The target is a thioesterase from Streptomyces.

Target sequence: MATRRSYWAPLRSRIGDVDSNQHVNFIALATWYDEAVAAFTLDTIGTPVGGSVPDLPPWSYQIQYLGEVTYPGNYEVALTVRSVDTGSVHYELGVFRSGTCLGVADAIGPPGKLRASH

Starting minibinder sequence: ILRLRPDAINAYVVRDPDGRLRGSAVRPSDPRNLEPLDEAARLYRLRVPVTFPGDPEPIVFESIVVLE

This is the structural model for those sequences.
Amino acid sequence: MATRRSYWAPLRSRIGDVDSNQHVNFIALATWYDEAVAAFTLDTIGTPVGGSVPDLPPWSYQIQYLGEVTYPGNYEVALTVRSVDTGSVHYELGVFRSGTCLGVADAIGPPGKLRASH
Amino acid sequence: ILRLRPDAINAYVVRDPDGRLRGSAVRPSDPRNLEPLDEAARLYRLRVPVTFPGDPEPIVFESIVVLE
Repeated sequence: MATRRSYWAPLRSRIGDVDSNQHVNFIALATWYDEAVAAFTLDTIGTPVGGSVPDLPPWSYQIQYLGEVTYPGNYEVALTVRSVDTGSVHYELGVFRSGTCLGVADAIGPPGKLRASH
Repeated sequence: ILRLRPDAINAYVVRDPDGRLRGSAVRPSDPRNLEPLDEAARLYRLRVPVTFPGDPEPIVFESIVVLE
């Protein structure tokens, strides 16, 4: 645990993210988590110049809302790599506002350059 | 193992072959969504049915959860 670090990305909610009650819907929230995964991959592992998003985004998310995520608002998304296996990577994600966790997610995706070689 | 609040919205989201996100949300308080595995430990199987375009039957995604 002492050697793992969380990656943090700032995000603003957008009007297209919300339902009619001004709450960010779970599909939109998954796209926020997509952005965090992409940013983490580019920042930590690197991508060839001229490449697309370094690897395919996660195959799935299991999302829980712990509080309301609304528009407008400034949020932070945190990402930690929970585990790396031969065929998959498990990410843990969270969305925060002013230090308060408003949601968490578990994501499973392709290992890409995070392959479980060890 | 995910830790669930009984009244929290839980969503399962998958990426289909064309790259688009599809999903469904459930509440654990709906008894159709929780199957007991060990009630003393408050351990359950959470079921989330997700319908894909062109498929008349939903695909059920499952995870093991602890109900808080």

Every structure and binding effect here comes from a prediction model, so each is a plausible guess and none is a measurement.

## Variant 1

The binder receives aspartate in place of Leu2, tyrosine in place of Ala8 and leucine in place of Val13, and becomes a far poorer predicted binder. In the starting design, our first template, Leu2 rests against target Gln62 and Asp106, while Val13 fits against target Phe26, Ile27 and Ala30. Aspartate may repel Asp106, or leucine may fit badly, but the variant has no reliable modelled position to check.

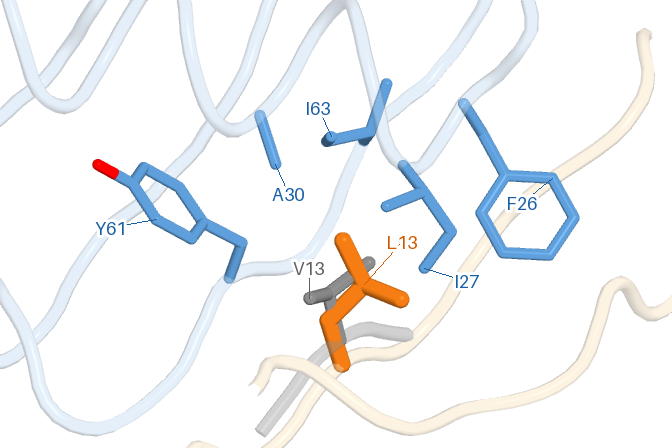
Leucine (orange) in place of Val13 (gray), with target residues including Phe26, Ile27 and Ala30 in blue. In every panel, a dashed line is a polar contact in that particular model; the text counts only contacts that most of the models share.

## Variant 2

Phenylalanine in place of Ala25 and leucine in place of Val65 give a poorer predicted binder. The template's small Ala25 lies against target Phe26, whereas its Val65 makes no lasting target contact. Crowding by the new ring is plausible, although the variant's placement is uncertain.

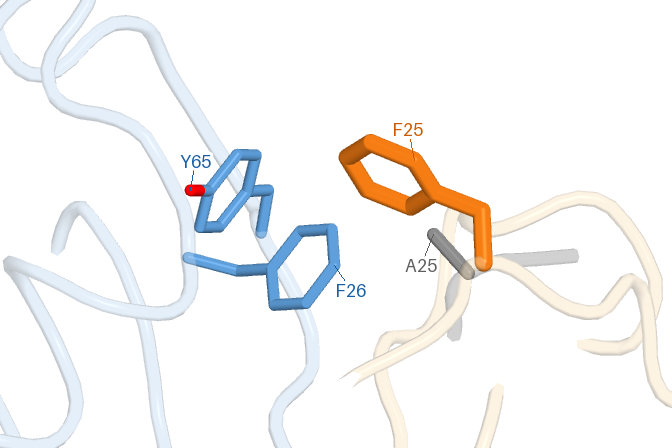
Phenylalanine in place of Ala25, with target Phe26 and Tyr65.

## Variant 3

With tyrosine in place of Arg15 and asparagine in place of Ser63, the design is a poorer predicted binder. The template's Arg15 forms a salt bridge with target Asp34, lies against Pro57 and Trp59, and hydrogen-bonds to the backbone of Pro58. No dependable complex emerges, but uncharged tyrosine cannot keep the salt bridge. Binder Ser63, which only grazes target Gln62, has less to lose.

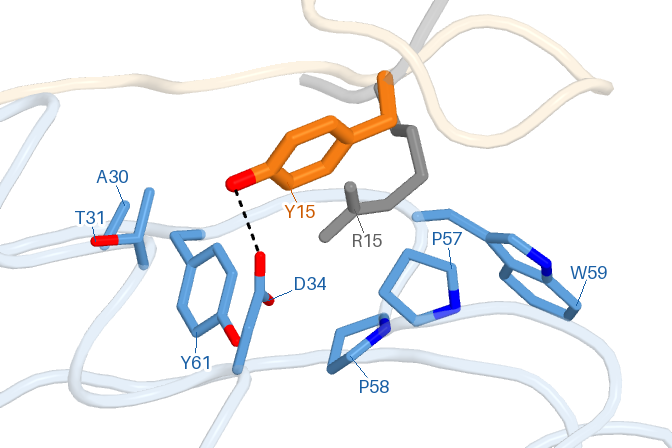
Tyrosine in place of Arg15, with target Asp34, Pro57, Pro58 and Trp59.

## Variant 4

Valine in place of Asn10 and isoleucine in place of Val13 yield a comparable predicted binder, so the template stays. Binder position 10 shifts its contact from target Gln64 to Gln62. Ile13 keeps valine's contacts, including backbone pairing with target Tyr61, and also reaches target Ile63; binder Arg5 now meets target Leu66. The hydrophobic patch seems to accept a slightly larger side chain, without evident benefit.

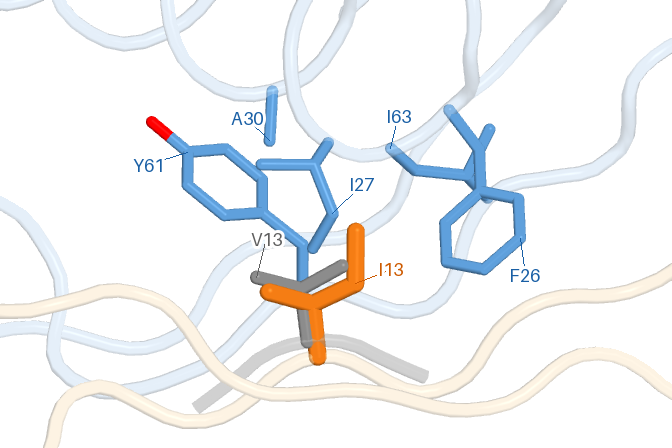
Isoleucine in place of Val13, with target Phe26, Ile27, Ala30 and Ile63.

## Variant 5

Glycine in place of Ala8, phenylalanine in place of Arg15 and leucine in place of Ala25 make a far poorer predicted binder. How it would sit is unresolved. The edits remove the charge facing target Asp34, add bulk beside target Phe26 and may loosen a binder loop; any of these could contribute.

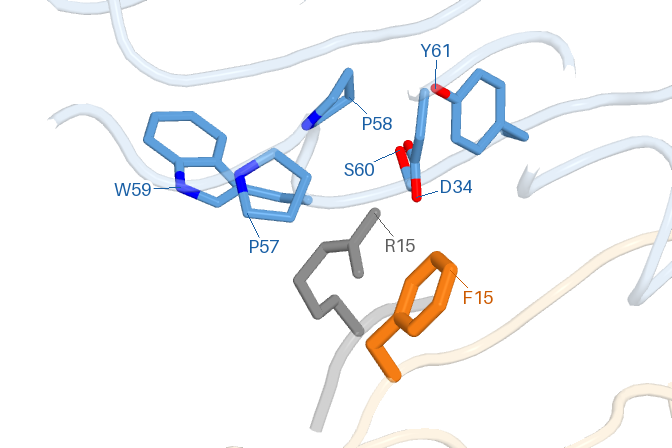
Phenylalanine in place of Arg15, with target Asp34, Pro57 and Trp59.

## Variant 6

Glutamine in place of both Ser24 and Ser63 leaves the design neither a better nor a poorer predicted binder, and is not kept. Like the serines, the glutamines only brush target Phe26 and Gln62, respectively, which may explain the tolerance. Binder Leu2 loses contact with target Asp106 at no apparent net cost.

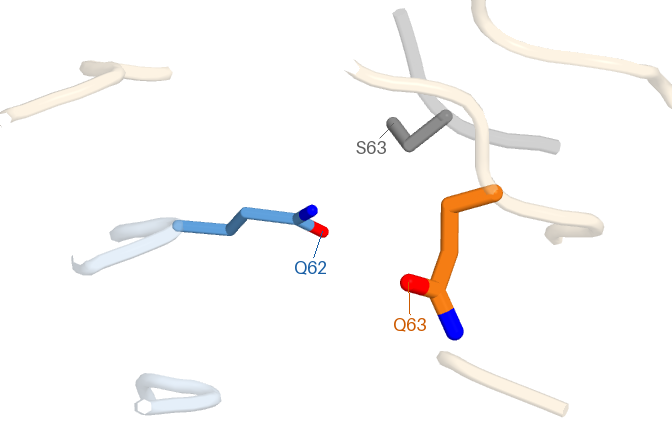
Glutamine in place of Ser63, with target Gln62.

## Variant 7

This variant has arginine in place of Tyr12 and aspartate in place of Ser24, and is a poorer predicted binder. In the template, Tyr12 leans on target Gln62 and Ser24 skims target Phe26. Losing the tyrosine ring or putting a charge near hydrophobic Phe26 could be responsible; no trustworthy structure is available to decide.

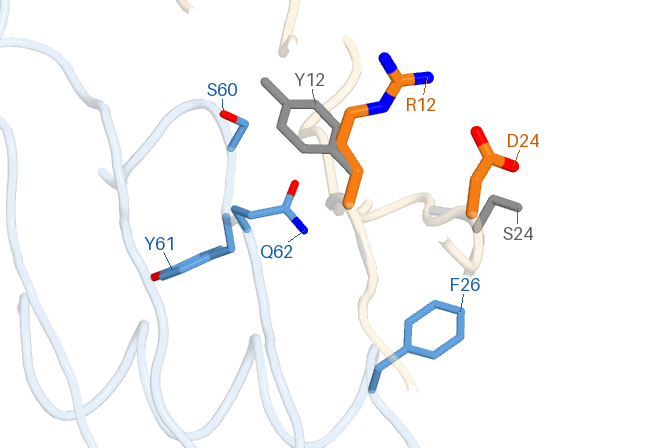
Arginine in place of Tyr12 and aspartate in place of Ser24, with target Phe26 and Gln62.

## Variant 8

Putting tyrosine in place of Asn10 and isoleucine in place of Gly23 produces a poorer predicted binder. The template's Asn10 touches target Gln64, and its Gly23 lies at the fringe of target Phe26 and Ile27. Both replacements are much larger and may not fit, though the variant cannot be positioned with confidence.

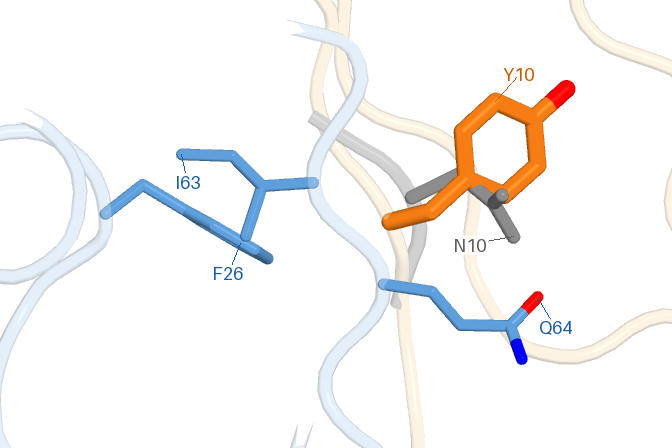
Tyrosine in place of Asn10, with target Phe26, Ile63 and Gln64.

## Variant 9

With valine in place of Leu2 and histidine in place of Arg15, the variant is about as good a predicted binder as the template, which is retained. Val2 keeps target Asp106 but loses Gln62, and binder Val14 picks up target Ser60. His15 still touches target Pro57 and replaces the Asp34 salt bridge with a hydrogen bond. A well-placed hydrogen-bond donor may therefore be enough for this carboxylate.

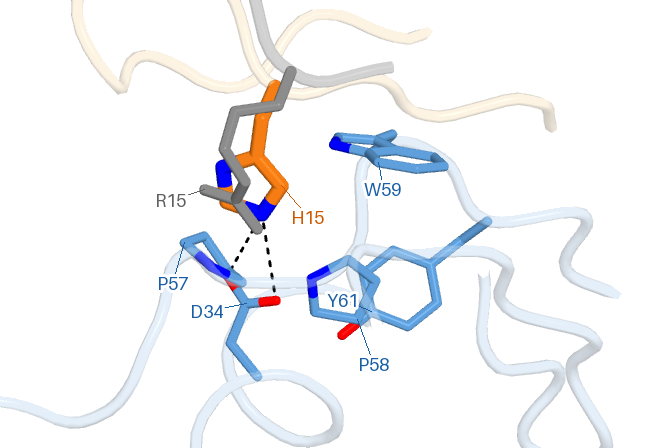
Histidine in place of Arg15, with target Asp34, Pro57 and Trp59.

## Variant 10

Aspartate in place of Arg5, together with isoleucine in place of Val13, gives a poorer predicted binder. Ile13 is tolerated in variant 4, so suspicion falls on the charge reversal. Yet the template's Arg5 scarcely reaches target Gln64 and Leu66, and the variant lacks a clear binding mode, so the contacts do not explain the loss.

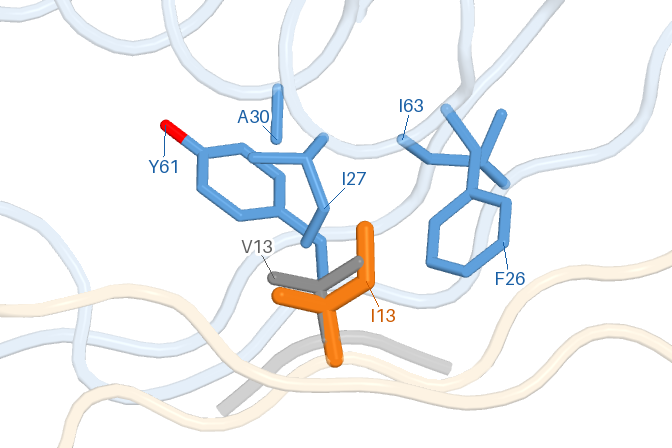
Isoleucine in place of Val13, with target Phe26, Ile27, Ala30 and Tyr61.

## Variant 11

Glutamine in place of Leu2 and methionine in place of Arg15 result in a far poorer predicted binder. Its arrangement on the target is uncertain. Glutamine changes a nonpolar contact with target Gln62 and Asp106, while methionine offers target Asp34 neither a charge nor a hydrogen-bond donor. The other position 15 variants make methionine the likelier cause.

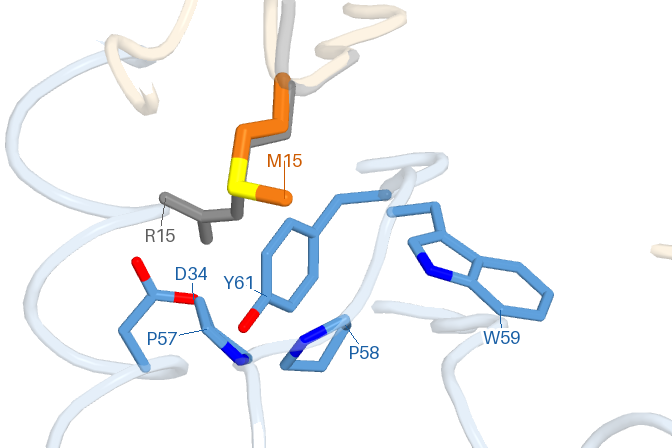
Methionine in place of Arg15, with target Asp34, Pro57 and Trp59.

## Variant 12

Valine in place of Asn10, arginine in place of Tyr12 and alanine in place of Ser24 make a better predicted binder, which becomes the template. Val10 contacts target Gln62 instead of Gln64, Arg12 takes over tyrosine's contact with Gln62, and Ala24 only grazes target Phe26. Valine generally suits a strand, but these modest changes do not clearly explain the gain. Since Arg12 is acceptable here, binder Asp24 looks the likelier problem in variant 7.

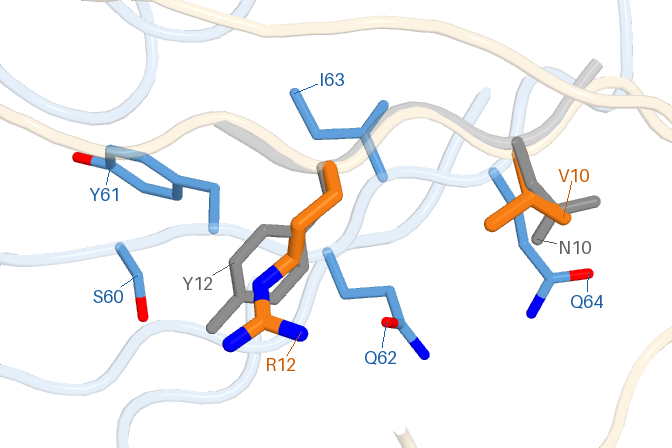
Arginine in place of Tyr12 and valine in place of Asn10, with target Ser60 through Gln64.

## Variant 13

Given phenylalanine in place of Ile9 and proline in place of Gly23, the design is a far poorer predicted binder. The template's Ile9 sits in a loop and pairs its backbone with target Tyr65, while its Gly23 occupies a strand near target Phe26 and Ile27. Proline could distort that strand, or the ring could disturb the loop; no convincing complex is available to tell.

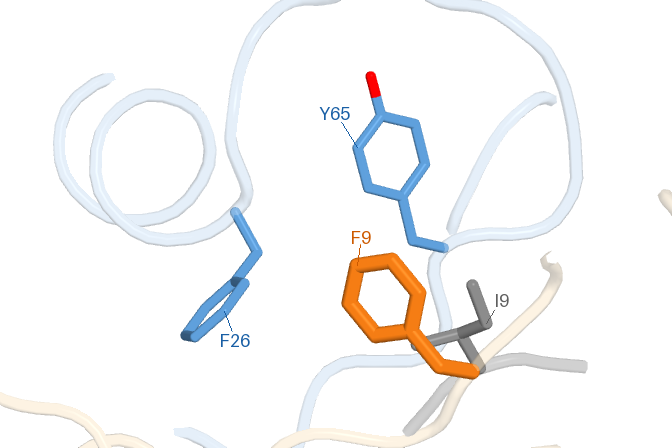
Phenylalanine in place of Ile9, with target Phe26 and Tyr65.

## Variant 14

Glutamine in place of Leu2 and aspartate in place of Ile9 give a better predicted binder, and both are carried forward. Where leucine simply rests on target Gln62, Gln2 hydrogen-bonds to its side chain and backbone and also touches target Asp106. Asp9 loses the backbone bond to target Tyr65, and a hydrogen bond to target Gln64 passes from the backbone of binder Arg3 to that of Ala8. Glutamine's polar contacts plausibly outweigh the loss, which also points to binder Met15 as the trouble in variant 11.

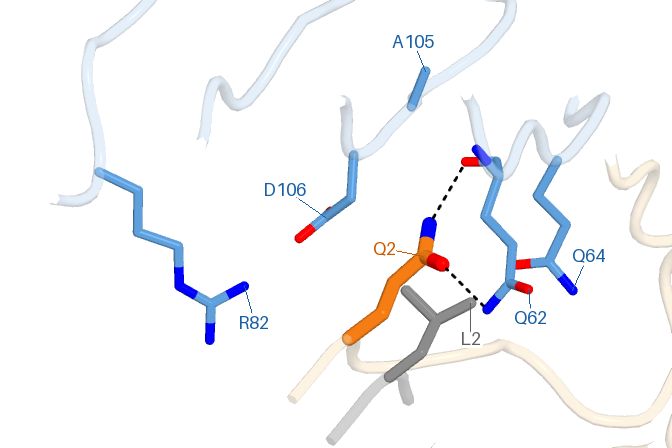
Glutamine in place of Leu2, with target Gln62, Gln64 and Asp106.

## Variant 15

With arginine in place of Leu21 and phenylalanine in place of Leu46, the variant is a poorer predicted binder. Arg21 abandons leucine's hydrophobic contacts with target Ile27 and Ala30 to meet Tyr61, form a salt bridge with Asp34 and bond to the Pro58 backbone. Meanwhile, binder Arg15 loses its own bond to Pro58 and its packing against target Trp59, suggesting that the arginines compete for one site. Phe46 settles against target Gln62.

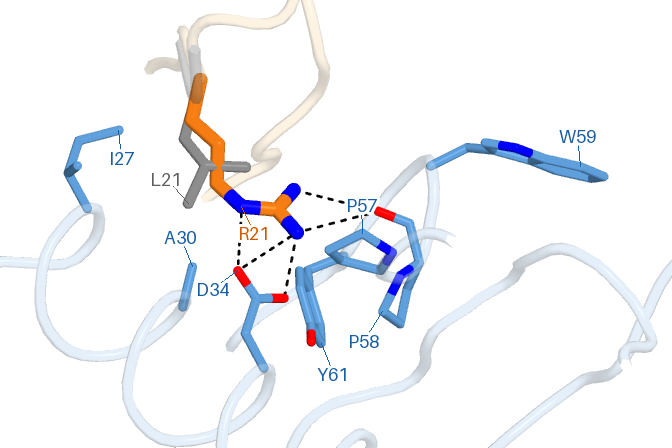
Arginine in place of Leu21, with target Ile27, Ala30, Asp34 and Pro58.

## Variant 16

Isoleucine in place of Asp9 and phenylalanine in place of Leu46 produce a better predicted binder, and both are kept. Ile9 restores backbone pairing with target Tyr65 and nestles against it, and the bond to target Gln64 returns from binder Ala8 to Arg3. Phe46 lies against target Gln62, which leucine hardly reaches. Either edit may help, and the result implicates binder Arg21 in variant 15.

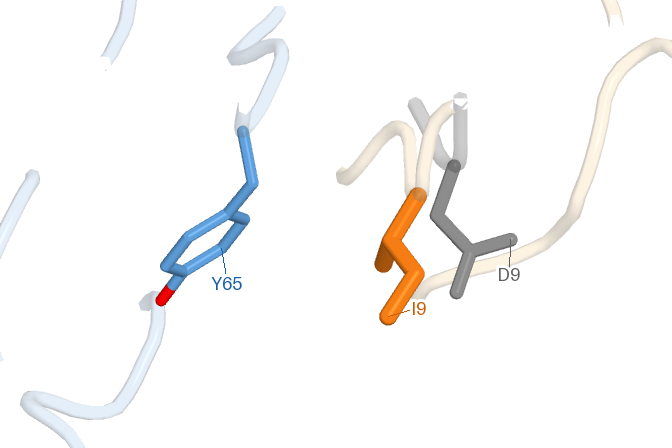
Isoleucine in place of Asp9, with target Tyr65.

## What the target wants

Variant 16 is the best design overall and a far better predicted binder than the start, from which it differs by Gln2, Val10, Arg12, Ala24 and Phe46.

Final sequence: IQRLRPDAIVARVVRDPDGRLRGAAVRPSDPRNLEPLDEAARLYRFRVPVTFPGDPEPIVFESIVVLE

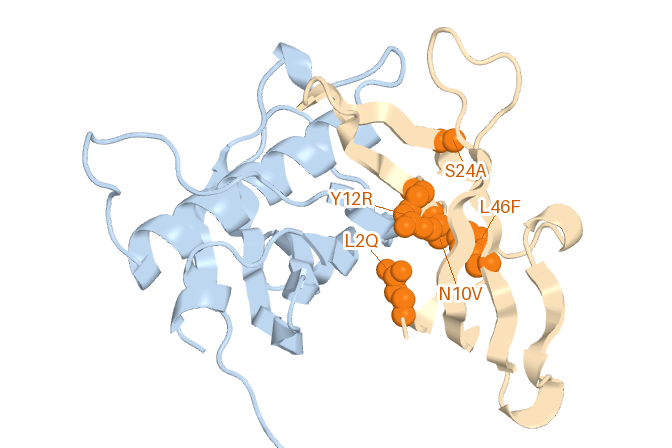
The final complex, with the target pale blue, the binder pale orange and side chains differing from the start as orange spheres.

The predictions favor a binder that pairs its backbone with the target's strand: binder positions 9, 11, 13 and 15 bond to target Tyr65, Ile63, Tyr61 and Trp59, respectively. Isoleucine suits position 9. Compact nonpolar side chains, the binder's Ala11, Val13, Leu21 and Ala25, cover the target helix around Phe26, Ile27 and Ala30. Position 15 appears to need a partner for target Asp34, either arginine or perhaps histidine. Around target Gln62, the favored design supplies hydrogen bonds from Gln2 and Ser63 and packing from Val10, Arg12 and Phe46.

Because the edits come in groups, the cautions are inferences. The predictions disfavor tyrosine, phenylalanine or methionine at binder position 15, a competing arginine at 21, isoleucine or proline at 23, bulk at 25, and aspartate at 5 or 24.